Researcher: The target is a MarR family transcriptional regulator from Actinomycetes, and the binder is a 69-residue minibinder.

Target: MGGSTTSAHDGPGQALFRFVRYWSRRSIVAGHVVDPERLAHGRDVMVTEAVQALRDRGRPTVNGVAEQLGIDQSGASRFVTQAVERGYLRKISSPSDSRQKLLDVTPDGAALVQAAHEWQEAIFAELASDFSEAEIQQFHRFMERLVAAGETSSEANADRSRP

Starting binder: SLFADFARLHMLDEFVPWARADLEQAIARGAPPEEIEAAREAYESLQRQYERAQRKYDRDFERWRRERQ

Structure prediction before any mutation:
């Protein structure tokens, strides 16, 4: 059994898990060592994106960020504090509860996220440089369907754990 | 689901290095003690979360395997 990627033992499920491992390693550019500057930007991008998503749902708090990122409050609080210090987020007081701080995305934060999204698209274009446009469109559609299916499965599991 | 466990584990694999670098930078620049402690708490908390996520993945994988037997 060689290391062939076309062997009869490789299926789409295995490919999906390998893809997730590849992404999470963040060593996409030519497989080299992660750039420290890019590492710092990646954290701020994820925190700022979380706040943007929570703005859409009306709950942009540090606890909301923690839930969005899947980490506890101490980690989220620290990451938010750093993003505020770097000018990507700001804290605003809740009109109904002065002890509650809401988070807002600054123009610099919005620009950071936009730049990260453009970079992500450029990386994908490089990785998929030998795909046809039809193949890329099909891949994008299938990825969206898989994300949606994963969200449905997570909701079903949460329902089963309720009394 | 097992895939959700896998994805969460790999997301946490990104956060731990960020928290470690944050703590190291705070120490190197001589940040106030309260800032260093906050960075340390974040790093240690994420380490514990990573360990729990690993154990959950392992348990869910073993359950899945036994149900296929």
């Amino acid at each position: 059994m060689g290391g062939s990627t076309t062997s009869a033992h490789d299926g789409p499920g295995q490919a999906l898990f390998r893809f997730v491992r590849y992404w999470s390693r963040r060593s996409i550019v030519a497989g080299h060592v992660v750039d420290p500057e890019r590492l710092a930007h990646g954290r701020d991008v994820m925190v700022t994106e979380a706040v943007q998503a929570l703005r859409d749902r009306g709950r942009p708090t540090v606890n909301g960020v923690a839930e969005q990122l899947g980490i506890d409050q101490s980690g989220a609080s620290r990451f938010v504090t750093q993003a505020v210090e770097r000018g990507y987020l700001r804290k605003i007081s809740s009109p109904s509860d002065s002890r509650q701080k809401l988070l807002d995305v600054t123009p610099d934060g919005a620009a950071l996220v936009q730049a990260a999204h453009e970079w992500q698209e450029a990386i994908f274009a490089e990785l998929a440089s030998d795909f046809s446009e039809a193949e890329i469109q099909q891949f994008h559609r299938f990825m969206e369907r898989l994300v949606a299916a994963g969200e449905t499965s997570s909701e079903a599991n949460a329902d089963r754990s309720r009394p | 689901s097992l895939f959700a466990d896998f994805a969460r584990l790999h997301m946490l694999d990104e956060f731990v290095p960020w928290a470690r670098a944050d703590l190291e930078q705070a120490i190197a620049r001589g940040a106030p003690p309260e800032e260093i402690e906050a960075a340390r708490e974040a790093y240690e908390s994420l380490q514990r979360q990573y360990e729990r996520a690993q154990r959950k993945y392992d348990r869910d994988f073993e359950r899945w395997r036994r149900e296929r037997q």

What is the site like?

Modeller: It is mostly helical, with hydrophobic residues such as Phe17, Val20, Met46, Ile71 and Phe79 among several arginines. Every structure and outcome here is computed, not measured.

Researcher: The starting binder is our template, the design to beat. The first mutant has four swaps: Phe6→His, Leu12→Ile, Phe15→Tyr and Leu46→Phe. Phe6 rests on target Phe17, Val20 and Arg21, Leu12 grazes target Ile71, and Phe15 and Leu46 cover target Ile71 and Phe79. Is this likely to strengthen binding?

Modeller: No, it probably weakens it. No reliable pose emerges. Added polarity and bulk may suit these hydrophobic patches poorly.

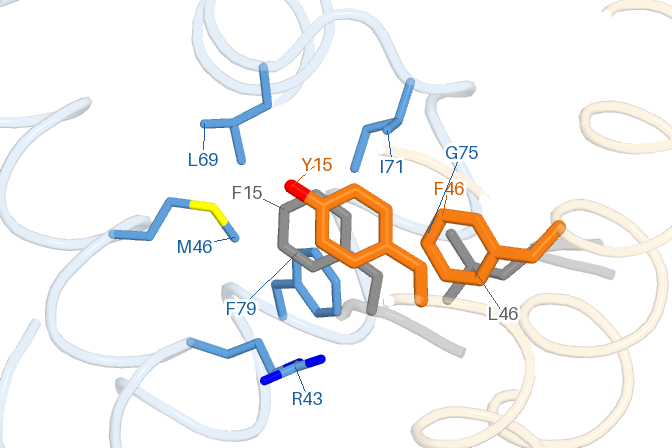
Phe15→Tyr and Leu46→Phe near target Ile71 and Phe79, with old side chains gray, new ones orange and target residues blue. Only one of the repeated predictions is pictured each time, with dashes for its possible hydrogen bonds; the description keeps to bonds found in a majority of the models.

Researcher: Next come Trp18→Tyr, Glu41→Leu, Ser45→Arg and Gln49→Asn. Trp18 lies against target Gly42, Arg43 and Met46, Glu41 brushes target Ser74, and Ser45 and Gln49 hydrogen-bond to target Asp72. How would you describe the impact?

Modeller: Negative, most likely. The binder's placement becomes uncertain, and no single swap can be blamed.

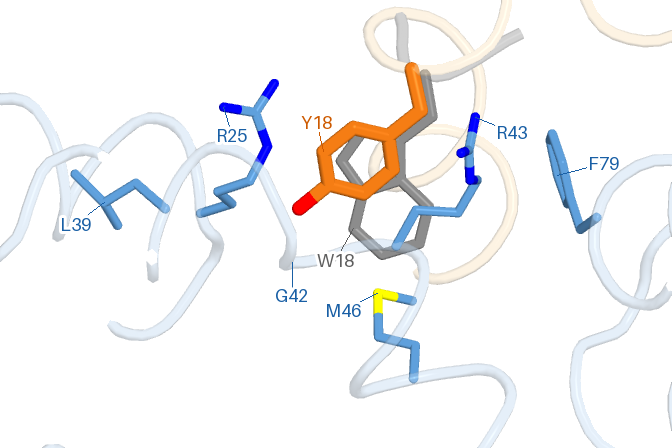
Trp18→Tyr near target Gly42, Arg43 and Met46.

Researcher: Pro17→Lys and Ala38→Tyr replace residues with no steady target contact. Gain, loss or no change?

Modeller: A predicted gain, making this the template. Lys17 stays free, while Tyr38 hydrogen-bonds to target Ser77 and Thr81 and packs against Arg78 and Thr81. Its reach probably helps, though it isn't tested alone.

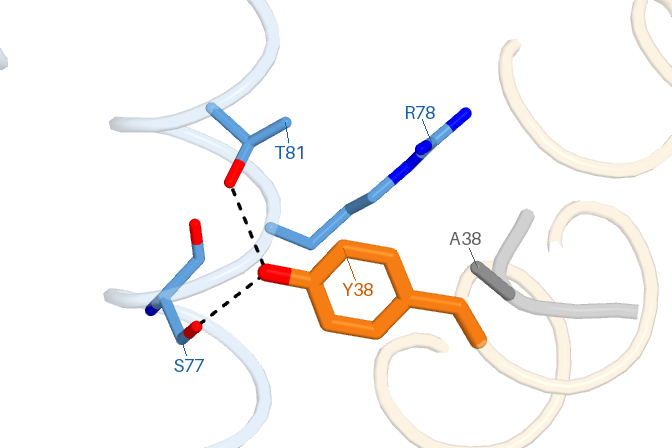
Ala38→Tyr beside target Ser77, Arg78 and Thr81.

Researcher: Glu14 now grazes target Ser24, and Ala42 sits against target Arg78. Estimate the effect of Glu14→Ala with Ala42→Gln.

Modeller: It likely impairs binding greatly. Gln42 hydrogen-bonds to target Gly75's backbone, but binder Trp18 and Ala19 leave target Phe79. The longer side chain may wedge the surfaces apart.

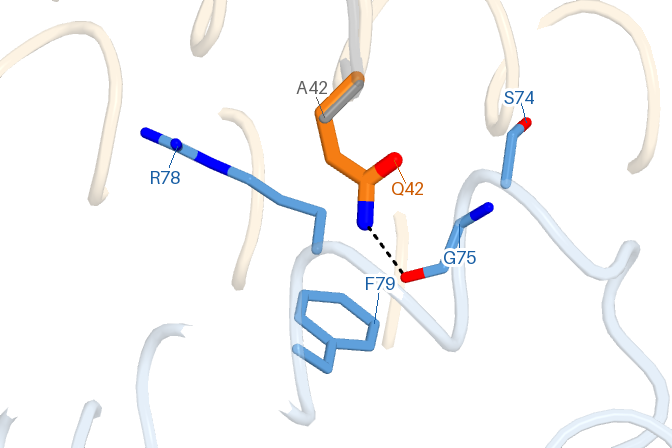
Ala42→Gln near target Gly75, Arg78 and Phe79, with the old binder laid onto the new pose.

Researcher: Tyr38 holds target Ser77, Arg78 and Thr81, and Ser45 hydrogen-bonds to target Asp72. Would Tyr38→Leu with Ser45→His strengthen binding?

Modeller: No, it probably weakens it. His45 keeps that bond, but Leu38 makes no lasting contact, suggesting that tyrosine's ring and hydroxyl matter.

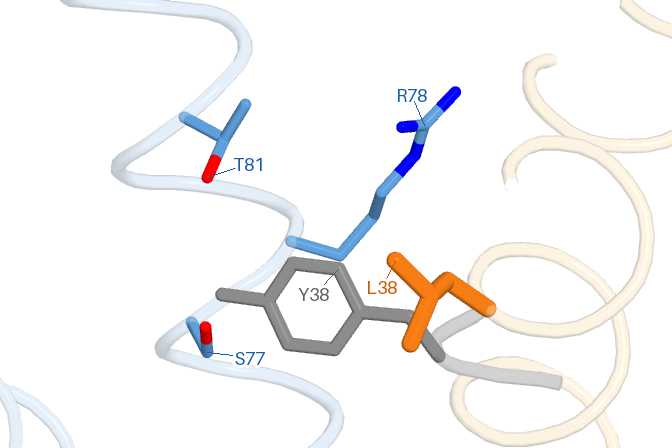
Tyr38→Leu beside target Ser77, Arg78 and Thr81.

Researcher: What is the impact of Glu14→Ile with Trp18→Tyr? Glu14 skims target Ser24, and Trp18 meets target Gly42, Arg43, Met46 and Phe79.

Modeller: Strongly negative, most likely. The pose shifts, Ile14 takes over target Met46, and Tyr18 moves toward target Ile28 and Leu39. Binder Asp22 loses its salt bridge to target Arg78. Tryptophan's broader ring may keep the helix in place.

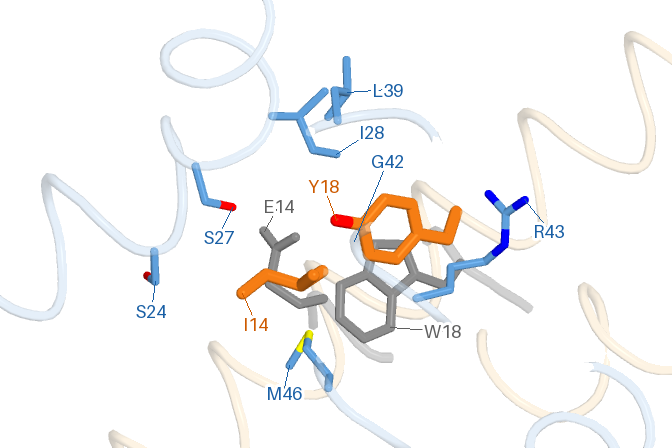
Trp18→Tyr and Glu14→Ile among target Ser24, Ile28, Leu39 and Met46.

Researcher: Consider Ala4→Tyr, Asp5→Glu, Phe15→Ile and Ser45→Ala. Ala4 and Asp5 lack steady contacts, Phe15 covers target Met46, Leu69, Ile71 and Phe79, and Ser45 bonds to target Asp72. Gain, loss or no change?

Modeller: A modelled gain, and the new template. Ile15 keeps all those partners but Leu69, Ala45 rests on target Asp72, Tyr4 just reaches target Gly150, and Glu5 stays free. Isoleucine may fit more comfortably, and alanine favors helices, but the credit can't be divided.

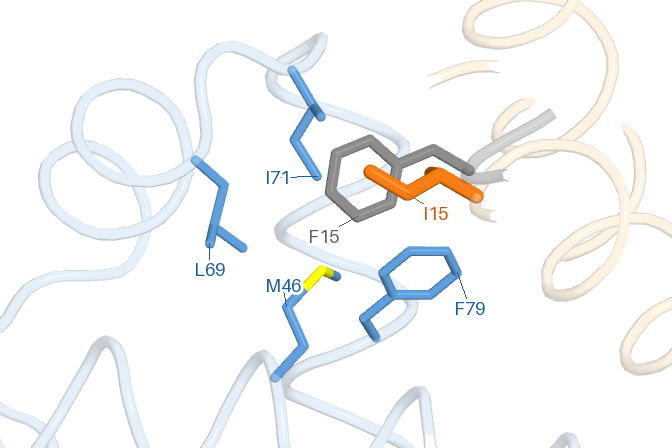
Phe15→Ile among target Met46, Leu69, Ile71 and Phe79.

Researcher: Estimate the effect of Glu5→Gly, Ile15→Thr, Asp22→Gln and Gln49→Phe. Glu5 is free, Ile15 fills that hydrophobic patch, Asp22 pairs with target Arg78, and Gln49 hydrogen-bonds to the backbone of target Gly70 and Asp72.

Modeller: They likely impair binding severely, leaving no dependable pose. Hydrophobic surface, a charge pair and hydrogen-bonding groups go at once, and any could matter.

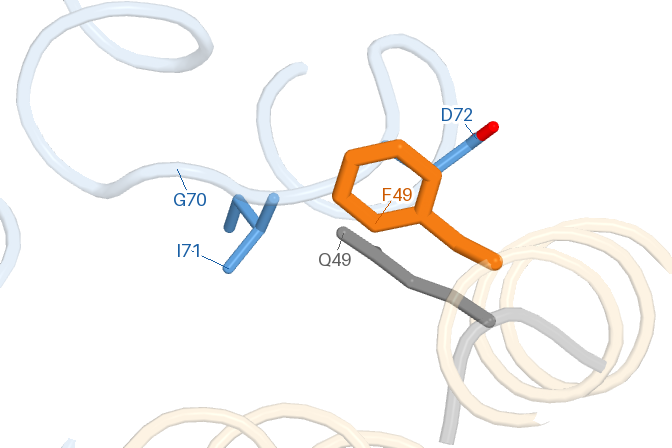
Gln49→Phe near target Gly70, Ile71 and Asp72, with the mutant laid onto the earlier pose.

Researcher: Ala39 only brushes target Arg78, and Lys56 has no steady partner. Are Ala39→Phe and Lys56→Gln likely to strengthen binding?

Modeller: No, they probably weaken it greatly. The complex cannot be placed with confidence. The ring may crowd the interface, though such sparse contacts explain little.

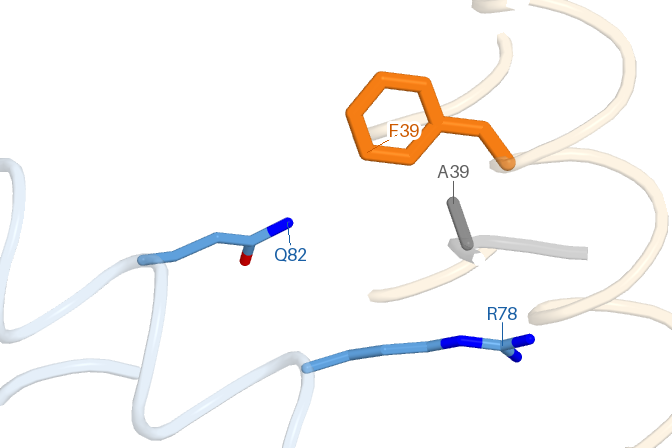
Ala39→Phe near target Arg78 and Gln82.

Researcher: How would you describe Leu2→Gly with Met11→Arg? Leu2 is off the interface, and Met11 grazes target Leu69.

Modeller: Negative, most likely. Gly2 stays free, and Arg11 only skims target Met46 and Leu69. Glycine may loosen the helix, or positive charge may suit an arginine-rich site poorly.

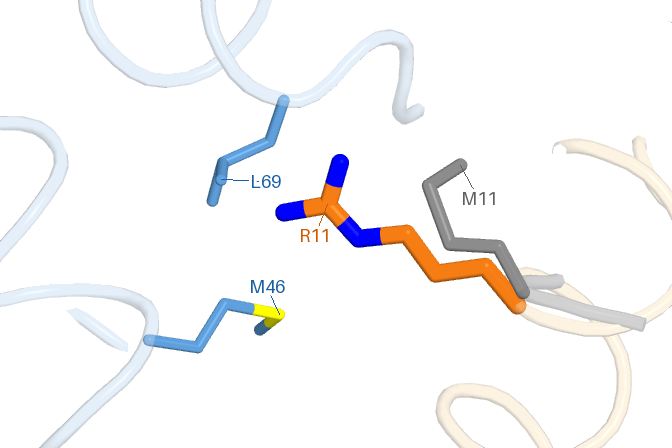
Met11→Arg near target Met46 and Leu69.

Researcher: Met11→Glu replaces that same light contact, and Ala31→Glu changes a loop residue clear of the target. Gain, loss or no change?

Modeller: A computed gain, so both enter the template. Neither glutamate has a steady partner, although binder Arg29 no longer sits near the like-charged target Arg78. Extra negative charge may help, but direct contacts don't explain it.

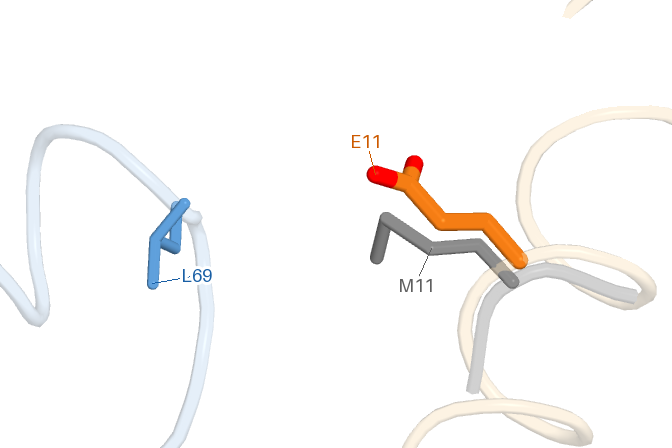
Met11→Glu near target Leu69.

Researcher: Estimate the effect of Trp18→Tyr with Ala42→Asp. Trp18 now spans target Leu39, Gly42, Arg43 and Met46, while Ala42 meets target Arg78.

Modeller: It likely impairs binding badly, with no trustworthy pose. Aspartate could pair with arginine, but may lack room here, and tyrosine offers less surface than tryptophan.

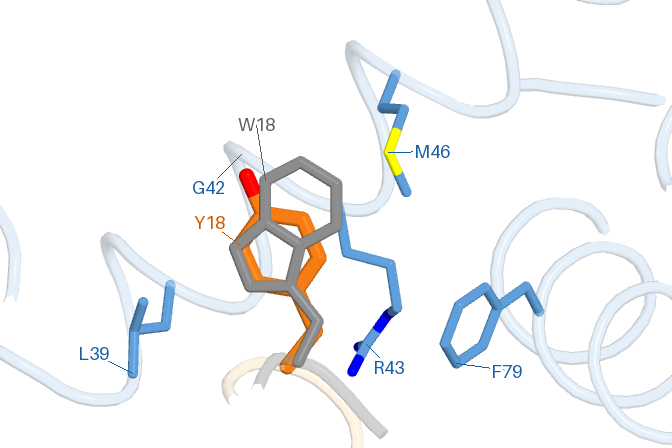
Trp18→Tyr near target Leu39, Gly42, Arg43 and Met46.

Researcher: His10 lies on target Val20, and Ala42 on target Arg78. Would His10→Gln with Ala42→Gln strengthen binding?

Modeller: No, it probably weakens it sharply. Gln10 keeps its contact and Gln42 bonds to target Gly75's backbone, but binder Ile15 leaves target Ile71 and binder Ala19 leaves target Phe79. Again, position 42 seems too tight.

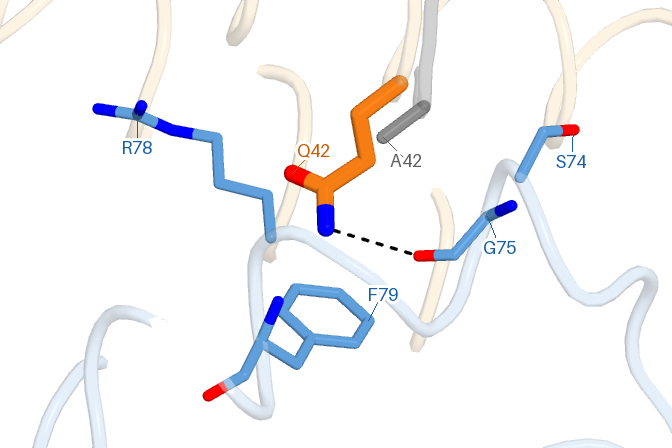
Ala42→Gln near target Gly75, Arg78 and Phe79.

Researcher: What is the impact of Glu5→Lys with Arg8→Leu? Glu5 is free, while Arg8 hydrogen-bonds to the backbone of target Leu69 and Gly70.

Modeller: Negative, most likely. Neither new residue holds the target. Leucine's side chain cannot donate hydrogen bonds, which plausibly contributes.

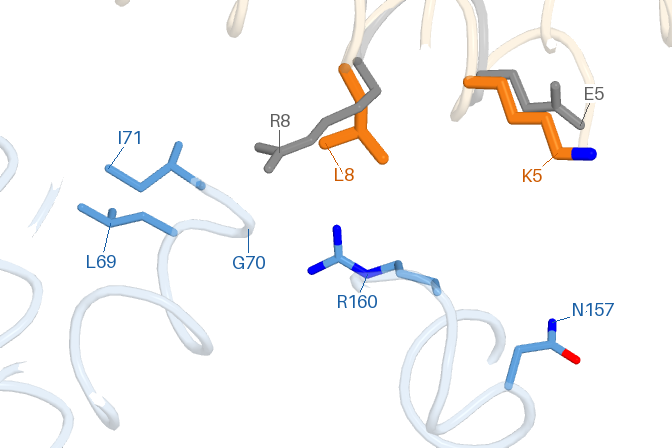
Arg8→Leu and Glu5→Lys with target Leu69, Gly70, Asn157 and Arg160.

Researcher: Take Glu5→Pro, Phe6→Leu, Asp22→Ser and Ala39→Arg. Glu5 is free, Phe6 covers target Phe17, Val20 and Arg21, Asp22 pairs with target Arg78, and Ala39 brushes it. Gain, loss or no change?

Modeller: A large predicted loss, without a settled pose. Proline may disturb the helix, leucine offers less surface, and the charge facing target Arg78 turns positive.

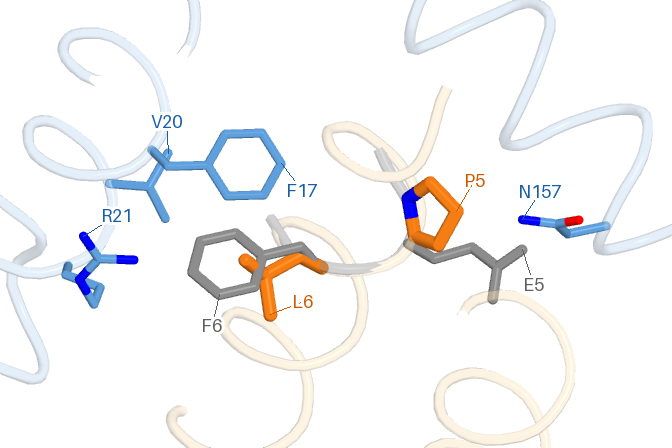
Phe6→Leu and Glu5→Pro near target Phe17, Val20 and Arg21, with the mutant laid onto the earlier pose.

Researcher: Phe3 nestles against target Leu16, Phe17 and Val20, and Leu46 against target Ile71, Gly75 and Phe79. Estimate the effect of Phe3→Glu with Leu46→Lys.

Modeller: It likely impairs binding heavily. No convincing pose remains, presumably because burying charges against hydrophobic surfaces is costly.

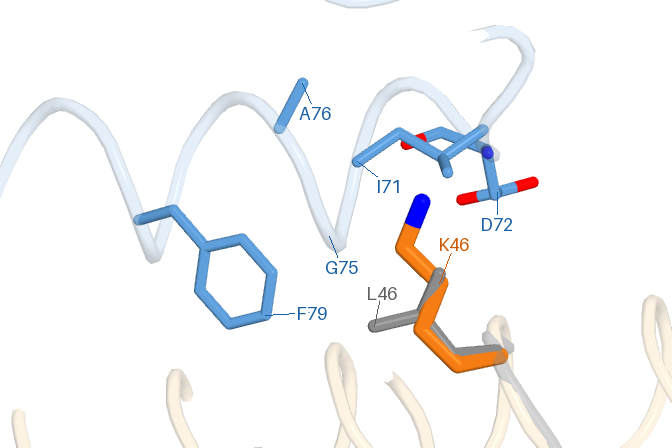
Leu46→Lys near target Ile71, Gly75 and Phe79, with the mutant laid onto the earlier pose.

Researcher: Arg8 grips the backbone of target Leu69 and Gly70, and Glu14 grazes target Arg26. Are Arg8→Pro and Glu14→Ile likely to strengthen binding?

Modeller: No, they probably weaken it greatly. Pro8 loses that grip, and Ile14 only brushes target Ser24. Binder Phe3 also leaves target Phe17 and Val20, suggesting that proline distorts the start of the helix.

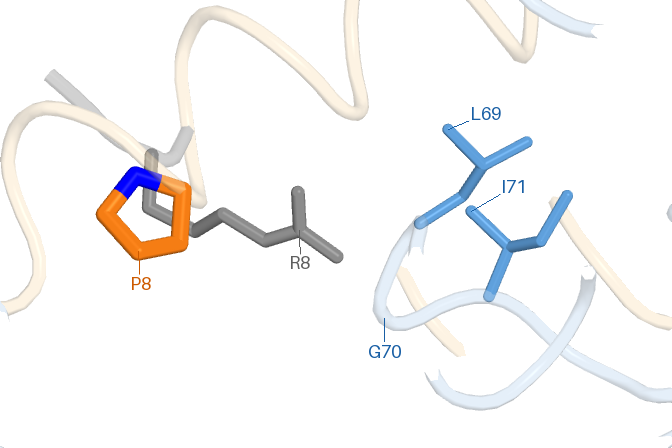
Arg8→Pro near target Leu69, Gly70 and Ile71.

Researcher: How would you describe Ile15→Phe with Tyr38→Glu? Ile15 meets target Met46, Ile71 and Phe79, and Tyr38 holds target Ser77, Arg78 and Thr81.

Modeller: Negative, most likely. Phe15 regains target Leu69 and Glu38 forms a salt bridge with target Arg78, but these apparently don't make up for tyrosine's lost hydrogen bonds and packing.

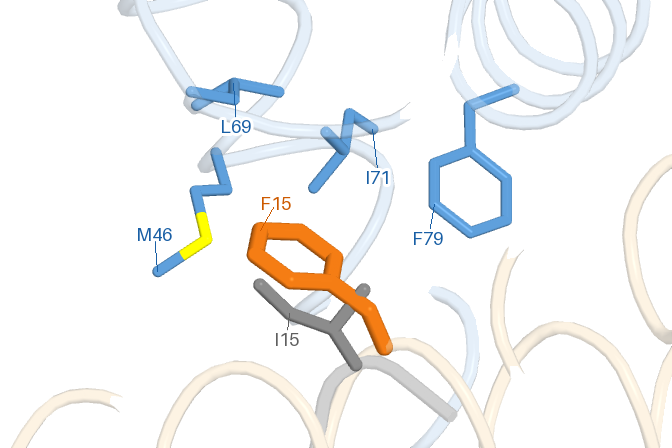
Ile15→Phe among target Met46, Leu69, Ile71 and Phe79.

Researcher: Which design is best overall?

Modeller: The template carrying Ala4→Tyr, Asp5→Glu, Met11→Glu, Phe15→Ile, Pro17→Lys, Ala31→Glu, Ala38→Tyr and Ser45→Ala. It is predicted to bind far better than the start, with a confident interface.

Final binder: SLFYEFARLHELDEIVKWARADLEQAIARGEPPEEIEYAREAYEALQRQYERAQRKYDRDFERWRRERQ

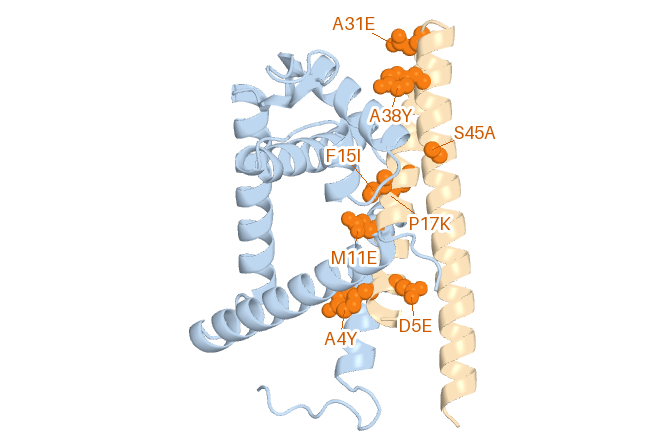
The final complex, with the target pale blue, the binder pale orange and side chains that differ from the start as orange spheres.

Researcher: What does this target want from a binder?

Modeller: The predictions favor hydrophobic cover: Phe3 and Phe6 on target Phe17 and Val20, Ile15 and Leu46 on target Ile71 and Phe79, and broad Trp18 on target Leu39, Arg43 and Met46. Tyr4 adds a hydrogen bond to target Leu146's backbone.

They also favor Arg8 and Gln49 bonding to the backbone around target Gly70, Tyr38 reaching target Ser77 and Thr81, and acidic Asp22 and Glu35 facing target Arg78. Positions 39 and 42 seem best kept small. Avoid charges on the hydrophobic patches and proline early in the first helix. Since the swaps all come in groups, each preference remains an inference.